The target was carbonic anhydrase from Nannocystis.

Target sequence: MPAPLVTPQRTQQSPIKLNTLKSYYAPELRPLEFQYTKVAGTLVGEELVLDRAGPVSQVVFDGMKCPLRKLHFHAPGEHRIDGMIAELELHLVHEILEYPDAYPSAYLFVGVMLAPTTDKTAPVHALAPWLRGHFDGRAVTRAARDARQDYEIDPSIYLPEDRAYFRYEGSMTTGDTEEIVTWTVLRDPKAVEGPGPLQLDPKTSRLVQPLMRRYVLRNFALIA

Starting minibinder: MDILAQQSFVSTNAEGETFSMTVVPTDETDPDGRPLYRVYLYDADDDDDDEPGPPYEAQVSPRRPDGTVEIRIRIGLTTITIPAVPLRR

Backbone model:
């Protein structure tokens, strides 16, 4: 993966509060094209790291192919949309392979607010047993955590029907919180069948950060 | 038009939302030699506190006869073009 061209500035941190009425409607934002297919991956820590040798899911934005490299979850959600906090937020981590000159971001994150449900017609959350065991606290042992577990998922099951989104420049929400992420946060939540109330350590979810007078764009108009 | 001195502008989008900004000249130019500016968004709500946000790189068109300009602002992977009017004094 190429090194980012921009050093962190600590003024572009994530997550943030997203406010529809204070975002800028930008018709220049093209729809994201999700070319998602079934992929395989290995659980590494708290992330599902996808195999590079097999089928590749990707997002195409303005001709740039951004392959999906890994995904992970936060409970509670990290971004706030119009004051709402999701029970679960999924981050689909895509690599930006072809940089324009001086482009600062190395990753395109797609954020999806998930609403776990007992509704049997909802798509089954493919990682629900892992999430329950990992975050339930009592099912995760050193031996279980050290065992390699392979997963096959279709990431399209997490996408809402309406792909309307917010776009802003921000950061990783864990680790060194490098400011190398272009965020696309989907407006609509997705209901998925999964574990009931998650009992996750709240330290796994970062608190919202100051906007610091960044533009937040949206690709959807407010229809009267 | 020569290099625009620092000046504040207002833009209103098609939905009637109003955005205030300050356009600041730089010593930089694009590959065609046109002046580059930095744009700072004014947003007084949760984030108007201690530290200024990052500026955005921008270009400003020549002023139209009605006093408006077009400002091209680069925001990550997207460049937006907005019409803007100077804030009156």
């Amino acid at each position: 993966m190429p090194a980012p061209l921009v050093t962190p500035q600590r003024t572009q941190q994530s997550p943030i509060k997203l406010n529809t009425l204070k975002s800028y409607y930008a018709p220049e934002l093209r729809p994201l094209e999700f070319q998602y297919t079934k992929v395989a991956g290995t659980l590494v820590g708290e992330e599902l790291v996808l195999d590079r040798a097999g089928p590749v899911s990707q997002v195409v934005f303005d001709g740039m192919k951004c392959p999906l490299r890994k995904l992970h979850f936060h409970a509670p959600g990290e971004h706030r949309i119009d004051g709402m906090i999701a029970e679960l937020e999924l981050h689909l981590v895509h690599e930006i392979l072809e940089y324009p000159d001086a482009y600062p971001s190395a990753y395109l994150f797609v954020g999806v607010m998930l609403a776990p449900t007992t509704d049997k017609t909802a798509p089954v959350h493919a990682l629900a047993p892992w999430l329950r065991g990992h975050f339930d606290g009592r099912a995760v042992t050193r031996a279980a955590r050290d065992a390699r577990q392979d997963y096959e998922i279709d990431p399209s099951i997490y996408l809402p029907e309406d792909r309307a989104y917010f776009r802003y420049e921000g950061s990783m929400t864990t680790g060194d919180t490098e400011e190398i992420v272009t965020w696309t946060v989907l407006r609509d939540p997705k209901a998925v069948e999964g574990p009931g109330p998650l009992q996750l350590d709240p330290k796994t979810s970062r608190l919202v950060q100051p906007l610091m007078r960044r533009y937040v764009l949206r690709n959807f108009a407010l229809i009267a | 038009m020569d290099i625009l001195a620092q000046q504040s502008f207002v833009s209103t989008n098609a939905e009637g939302e109003t955005f205030s900004m300050t356009v600041v000249p730089t010593d930089e130019t694009d590959p065609d030699g046109r002046p580059l500016y930095r744009v700072y968004l004014y947003d007084a709500d949760d984030d108007d506190d201690d530290e200024p946000g990052p500026p955005y790189e921008a270009q400003v068109s020549p002023r139209r006869p009605d006093g408006t300009v077009e400002i091209r602002i680069r925001i990550g992977l997207t460049t937006i073009t907005i019409p803007a009017v100077p804030l009156r004094r």

All structures and effects on binding here were computational predictions, and none was measured.

The first step was E51R, at a binder loop residue that rested against target M212. Per the model, it probably enhanced recognition of the target greatly, and it entered the baseline. R51 kept that contact, and its backbone hydrogen-bonded to target R213, as did that of binder Y42. The gain may have come from a better-seated loop, since the arginine formed no salt bridge.

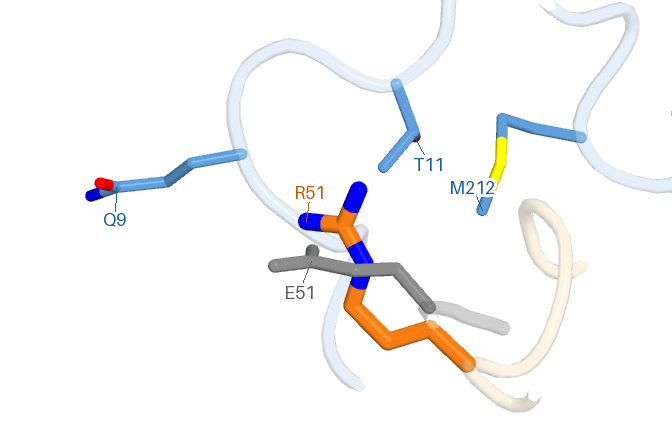
E51R near target Q9, T11 and M212, with the old side chain gray, the new one orange and target residues blue. Throughout, dashed lines are the polar contacts of just the one model drawn; the text counts only contacts that most of the models share.

Next came E15H and Y56R. Binder E15 had touched target Y25, A221 and L222 and paired with R218, while binder Y56 lay against target Y215 and hydrogen-bonded to its backbone. With both introduced, we saw far looser predicted binding, and the baseline stood. The pose shifted, H15 kept only Y25 and A221, and R56 traded the hydrogen bond for a salt bridge to target E169. Losing that bond may have unseated the binder, though neither substitution was isolated.

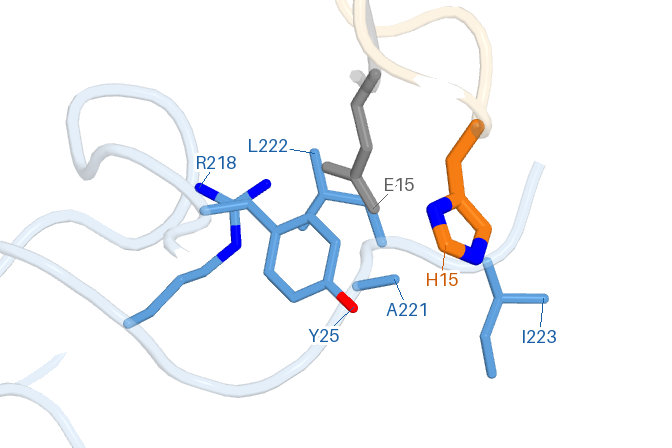
E15H near target Y25, R218, A221 and L222.

E17R and M21R changed the binder's second strand, where E17 bonded to target R218 and the Y25 backbone, and M21 grazed target Y215. Had they been adopted, the target would have been held far more weakly, by prediction. R21 hydrogen-bonded to Y215, but R17 touched only target K22. Repulsion from R218 was a plausible contributor.

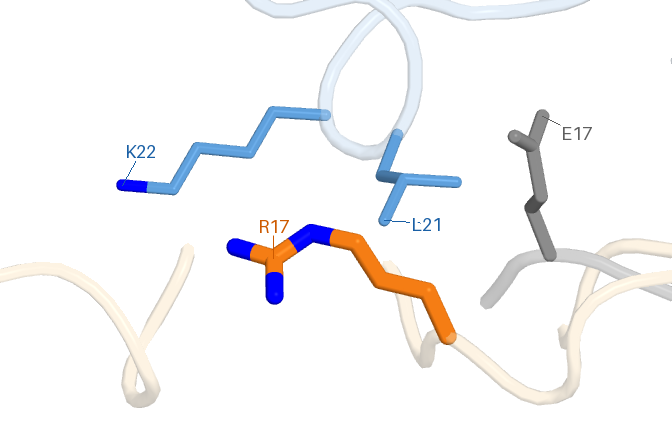
E17R near target L21 and K22, with the old binder overlaid on the new pose.

V24N was paired with D48N. Binder V24 had touched target L5, and D48 had hydrogen-bonded to the target backbone at L211, M212 and R213. The pair was likely a setback for modelled binding and was dropped. N24 had no stable partner, and N48 merely leaned on M212. A carboxylate probably suited that backbone better than an amide, although the lost L5 contact could also have mattered.

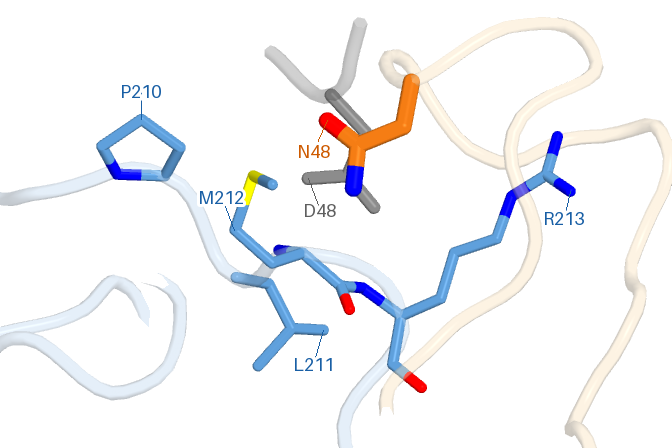
D48N beside target P210 through R213.

D49A altered a binder loop residue that met target M212 and bonded through its backbone to R213. Introducing it lowered predicted affinity, so D49 stayed. Alanine kept the bond but lost M212, and binder Y42 and D45 let go of target R213 and L211, respectively. Aspartate may have helped shape the loop.

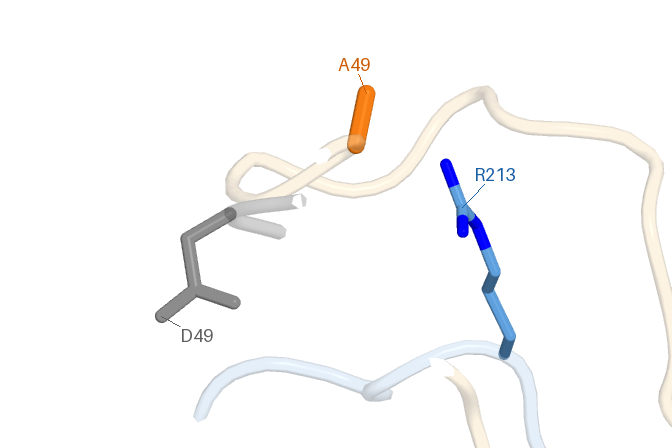
D49A near target R213, with the old binder overlaid on the new pose.

F19I came with the reversal R51E. Binder F19 had sat against target Y24, and R51 against target M212 and R213. Per the model, the pair probably impaired recognition severely, and it was discarded. I19 reached both Y24 and target Y215, whereas E51 only brushed R213. Given the first step, the reversal was the likelier cause.

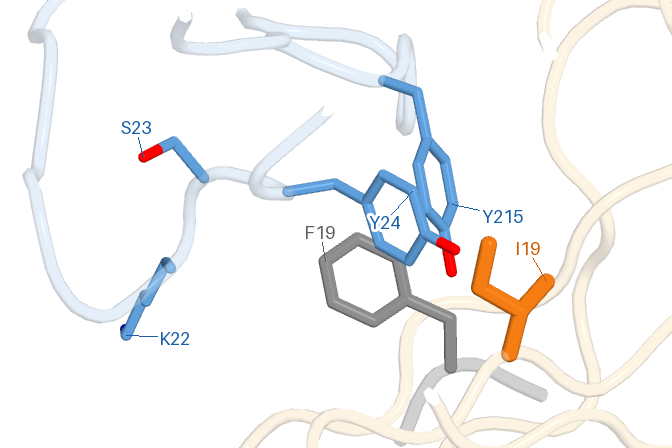
F19I among target K22, S23, Y24 and Y215.

Binder D47 formed a salt bridge with target K17 and touched P210. When D47S was introduced, we saw much looser computed binding, and D47 was retained. Serine made no lasting contact, and binder D48 lost its bond to target L211. The charge pair apparently helped pin the loop down.

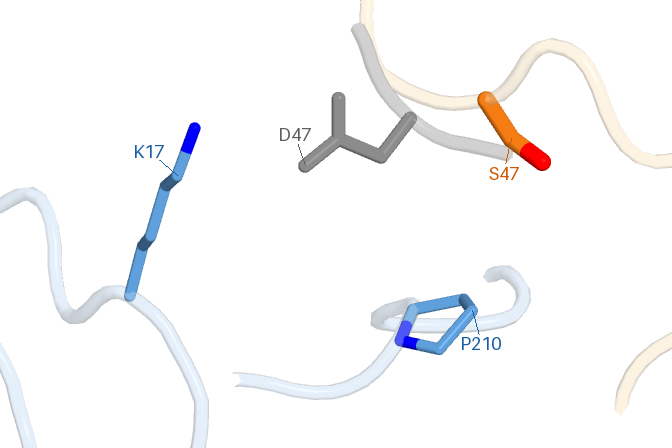
D47S near target K17 and P210.

The next step combined E17D and L77Y. Binder E17 had engaged target Y25 and R218, and L77 had nestled among target F61, M64, Y103 and T182. With both adopted, the target was expected to be held more tightly, and they joined the baseline. D17 kept its bonds and added target Y24. Y77 retained F61 and M64, reached target I96, Y99 and S105, and hydrogen-bonded to the S105 backbone. A larger ring with a polar tip plausibly suited this mostly hydrophobic patch, but the credit could not be divided.

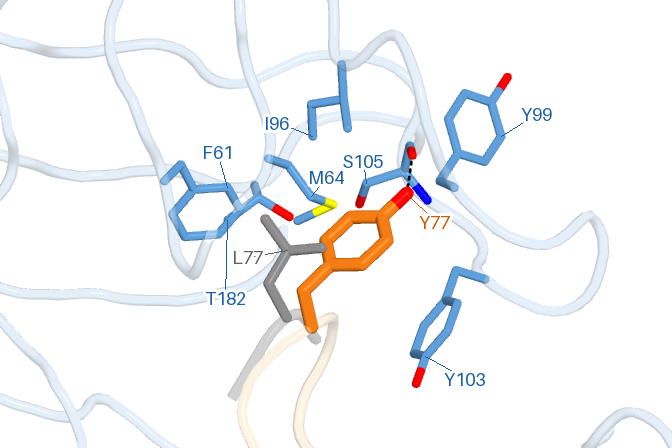
L77Y among target F61, M64, I96, Y99, Y103, S105 and T182.

D49E and I80T followed. Binder D49 had contacted target M212 and R213, and I80 had lain against target Y24, E28 and L217. In the model this was likely a setback, so neither was kept. E49 preserved its contacts, while T80 offered only a hydrogen bond to E28. Lost hydrophobic packing was a reasonable explanation, though binder D47 and D48 also shed contacts.

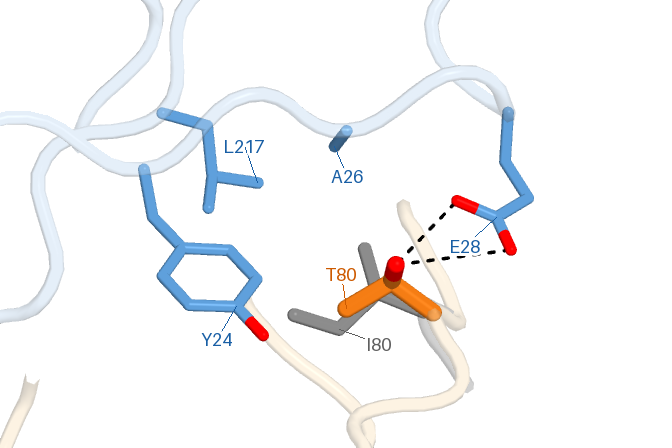
I80T near target Y24, A26, E28 and L217.

Binder R74, on the fifth strand, leaned on target Y103. Introducing R74Q kept predicted affinity about level, and the baseline was unchanged. Glutamine found no stable partner, suggesting that this contact contributed little.

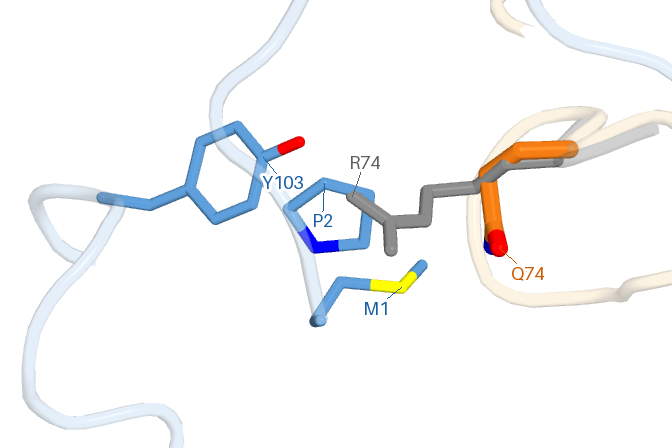
R74Q near target M1, P2 and Y103.

R51H and I80N revisited binder R51, beside target M212 and R213, and binder I80, against target Y24, E28 and L217. Per the model, they probably impaired recognition sharply, and both were dropped. H51 lost the backbone bond to R213. N80 touched target A26 and hydrogen-bonded to E28 and Y215, but left Y24 and L217. Either loss could have been responsible.

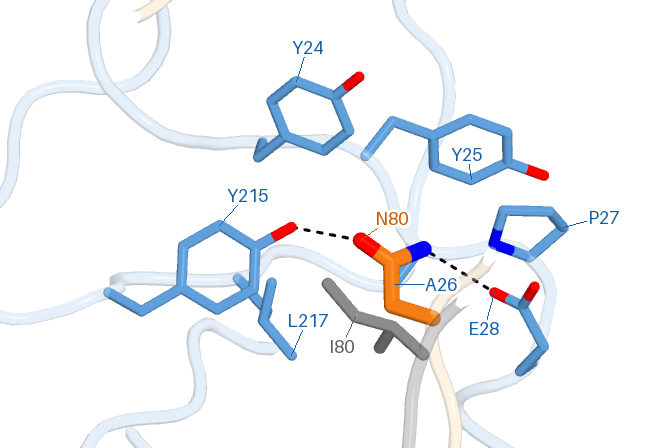
I80N among target Y24, A26, E28, Y215 and L217.

D45V was tried with Y56M. Binder D45 had paired with target K22 and touched L211, and Y56 had bonded to the target Y215 backbone. With these in place, we saw far looser modelled binding, and the baseline stood. V45 and M56 still touched K22 and Y215, respectively, but without polar bonds, and binder D47 lost target K17. Methionine's lack of a hydroxyl was one plausible cause, and a disturbed loop another.

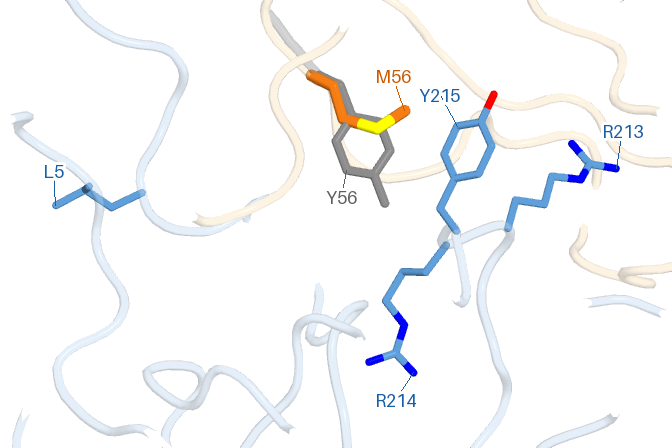
Y56M near target L5, R213, R214 and Y215.

Binder D50 only skimmed target R213. Had D50S been adopted, the target would have been held more weakly, the model predicted. Serine skimmed R213 too, so direct contacts did not explain the result. Binder D45 and D47 lost contacts, hinting at an indirect effect on loop shape.

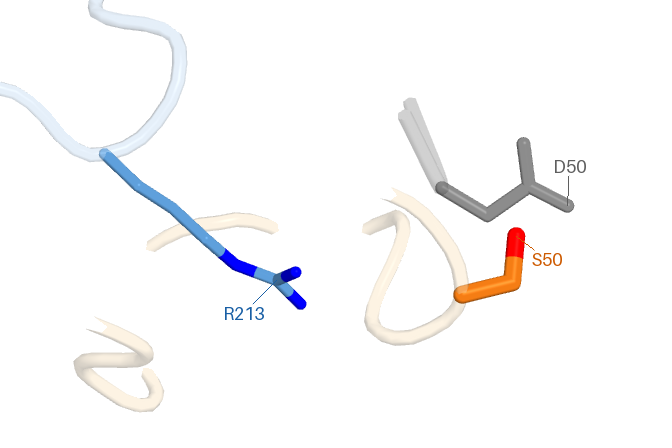
D50S beside target R213.

P31F changed a binder loop residue with no consistent target contact. It was likely a wash for predicted binding and was not carried forward. Phenylalanine made no steady contact either, presumably because the position lay outside the interface.

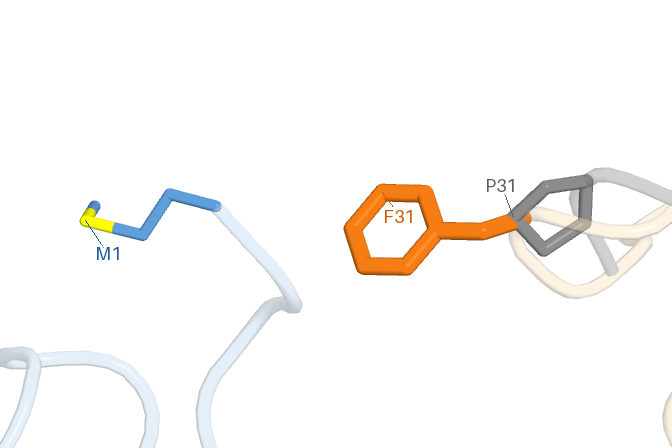
P31F with target M1.

E15M and L41V came together. Binder E15 had engaged target Y25, R218, A221 and L222, and L41 had lain along target R213, R214 and Y215. Introducing them roughly preserved computed affinity, and the baseline stayed. M15 kept only Y25 and A221, and V41 lost R214. The polar bonds of E15 thus seemed dispensable, which pointed to Y56R as the likelier problem in the second step.

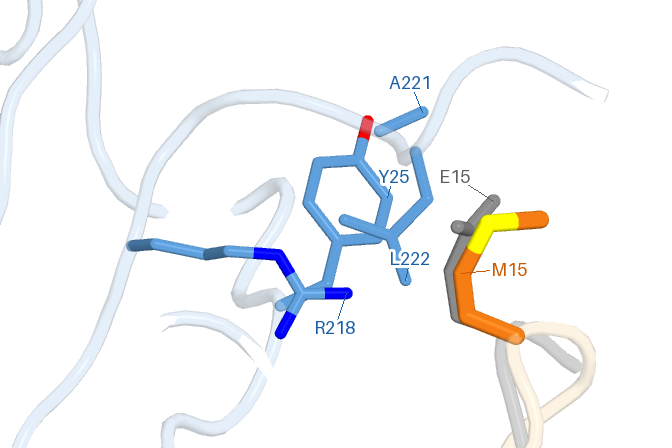
E15M near target Y25, R218, A221 and L222.

D45Y replaced the binder aspartate that paired with target K22 and touched L211. Per the model, it probably left recognition intact, and it was not adopted. Tyrosine lay against both residues without a salt bridge. That bridge therefore appeared optional, and its loss was unlikely to explain the result of D45V with Y56M.

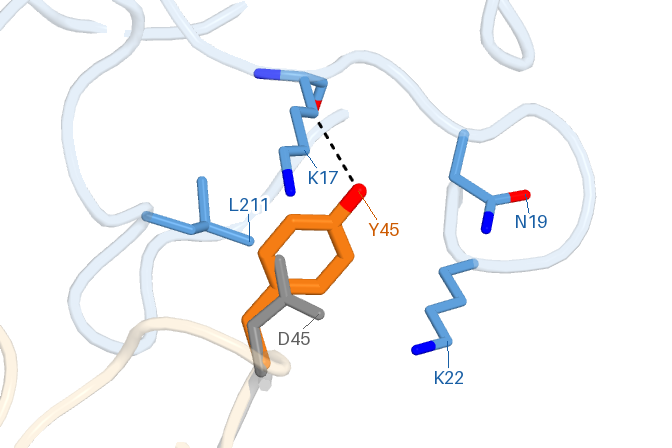
D45Y near target K17, N19, K22 and L211.

Binder P52 made glancing contact with target M212. When P52F was introduced, we saw steady predicted binding, and P52 remained. F52 settled against target R213, while binder P54 lost target R214, so gains and losses may have cancelled.

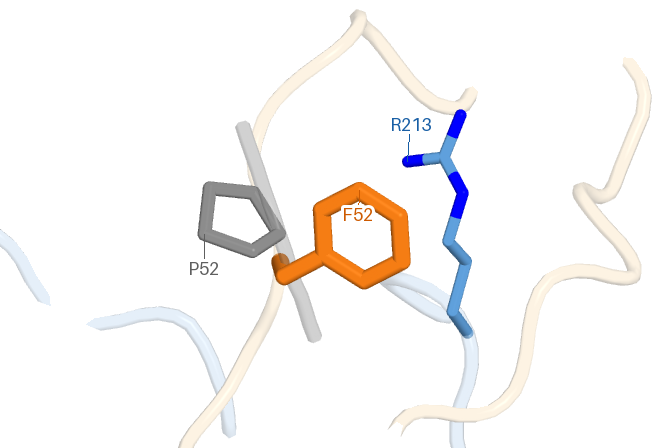
P52F beside target R213.

The best design carried E51R, E17D and L77Y, and was predicted to bind far better than the start, with a confidently modelled interface.

Final sequence: MDILAQQSFVSTNAEGDTFSMTVVPTDETDPDGRPLYRVYLYDADDDDDDRPGPPYEAQVSPRRPDGTVEIRIRIGYTTITIPAVPLRR

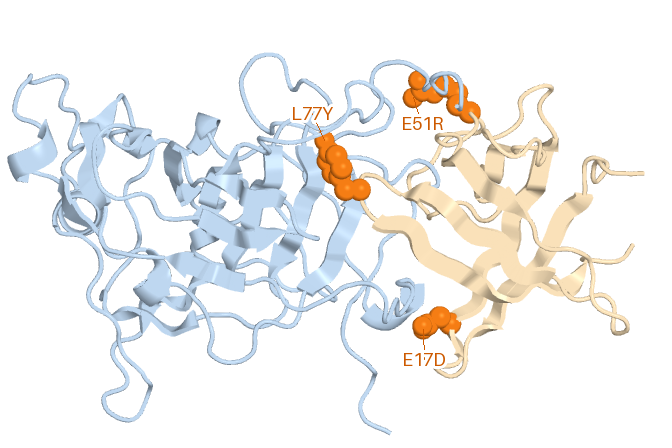
The final complex, with the target pale blue, the binder pale orange, and the E17D, E51R and L77Y side chains as orange spheres.

Overall, the predictions favored an aspartate-rich binder loop laid along target P210 to R213. The clearest support was for D47 facing target K17, D49 and D50 beside it, and arginine over glutamate at 51. Paired substitutions also suggested keeping binder D48 against the target backbone, an acid at 17 facing target R218, tyrosine at 56 for target Y215, tyrosine at 77 near target F61 and M64, and a hydrophobic residue at 80 against target Y24 and L217. Binder positions 15, 31, 41, 52 and 74 each tolerated a substitution, and 45 accepted tyrosine. The predictions disfavored stripping acids from binder positions 47 to 50, as well as designs that reversed the charge at 17, replaced Y56 or made position 80 polar.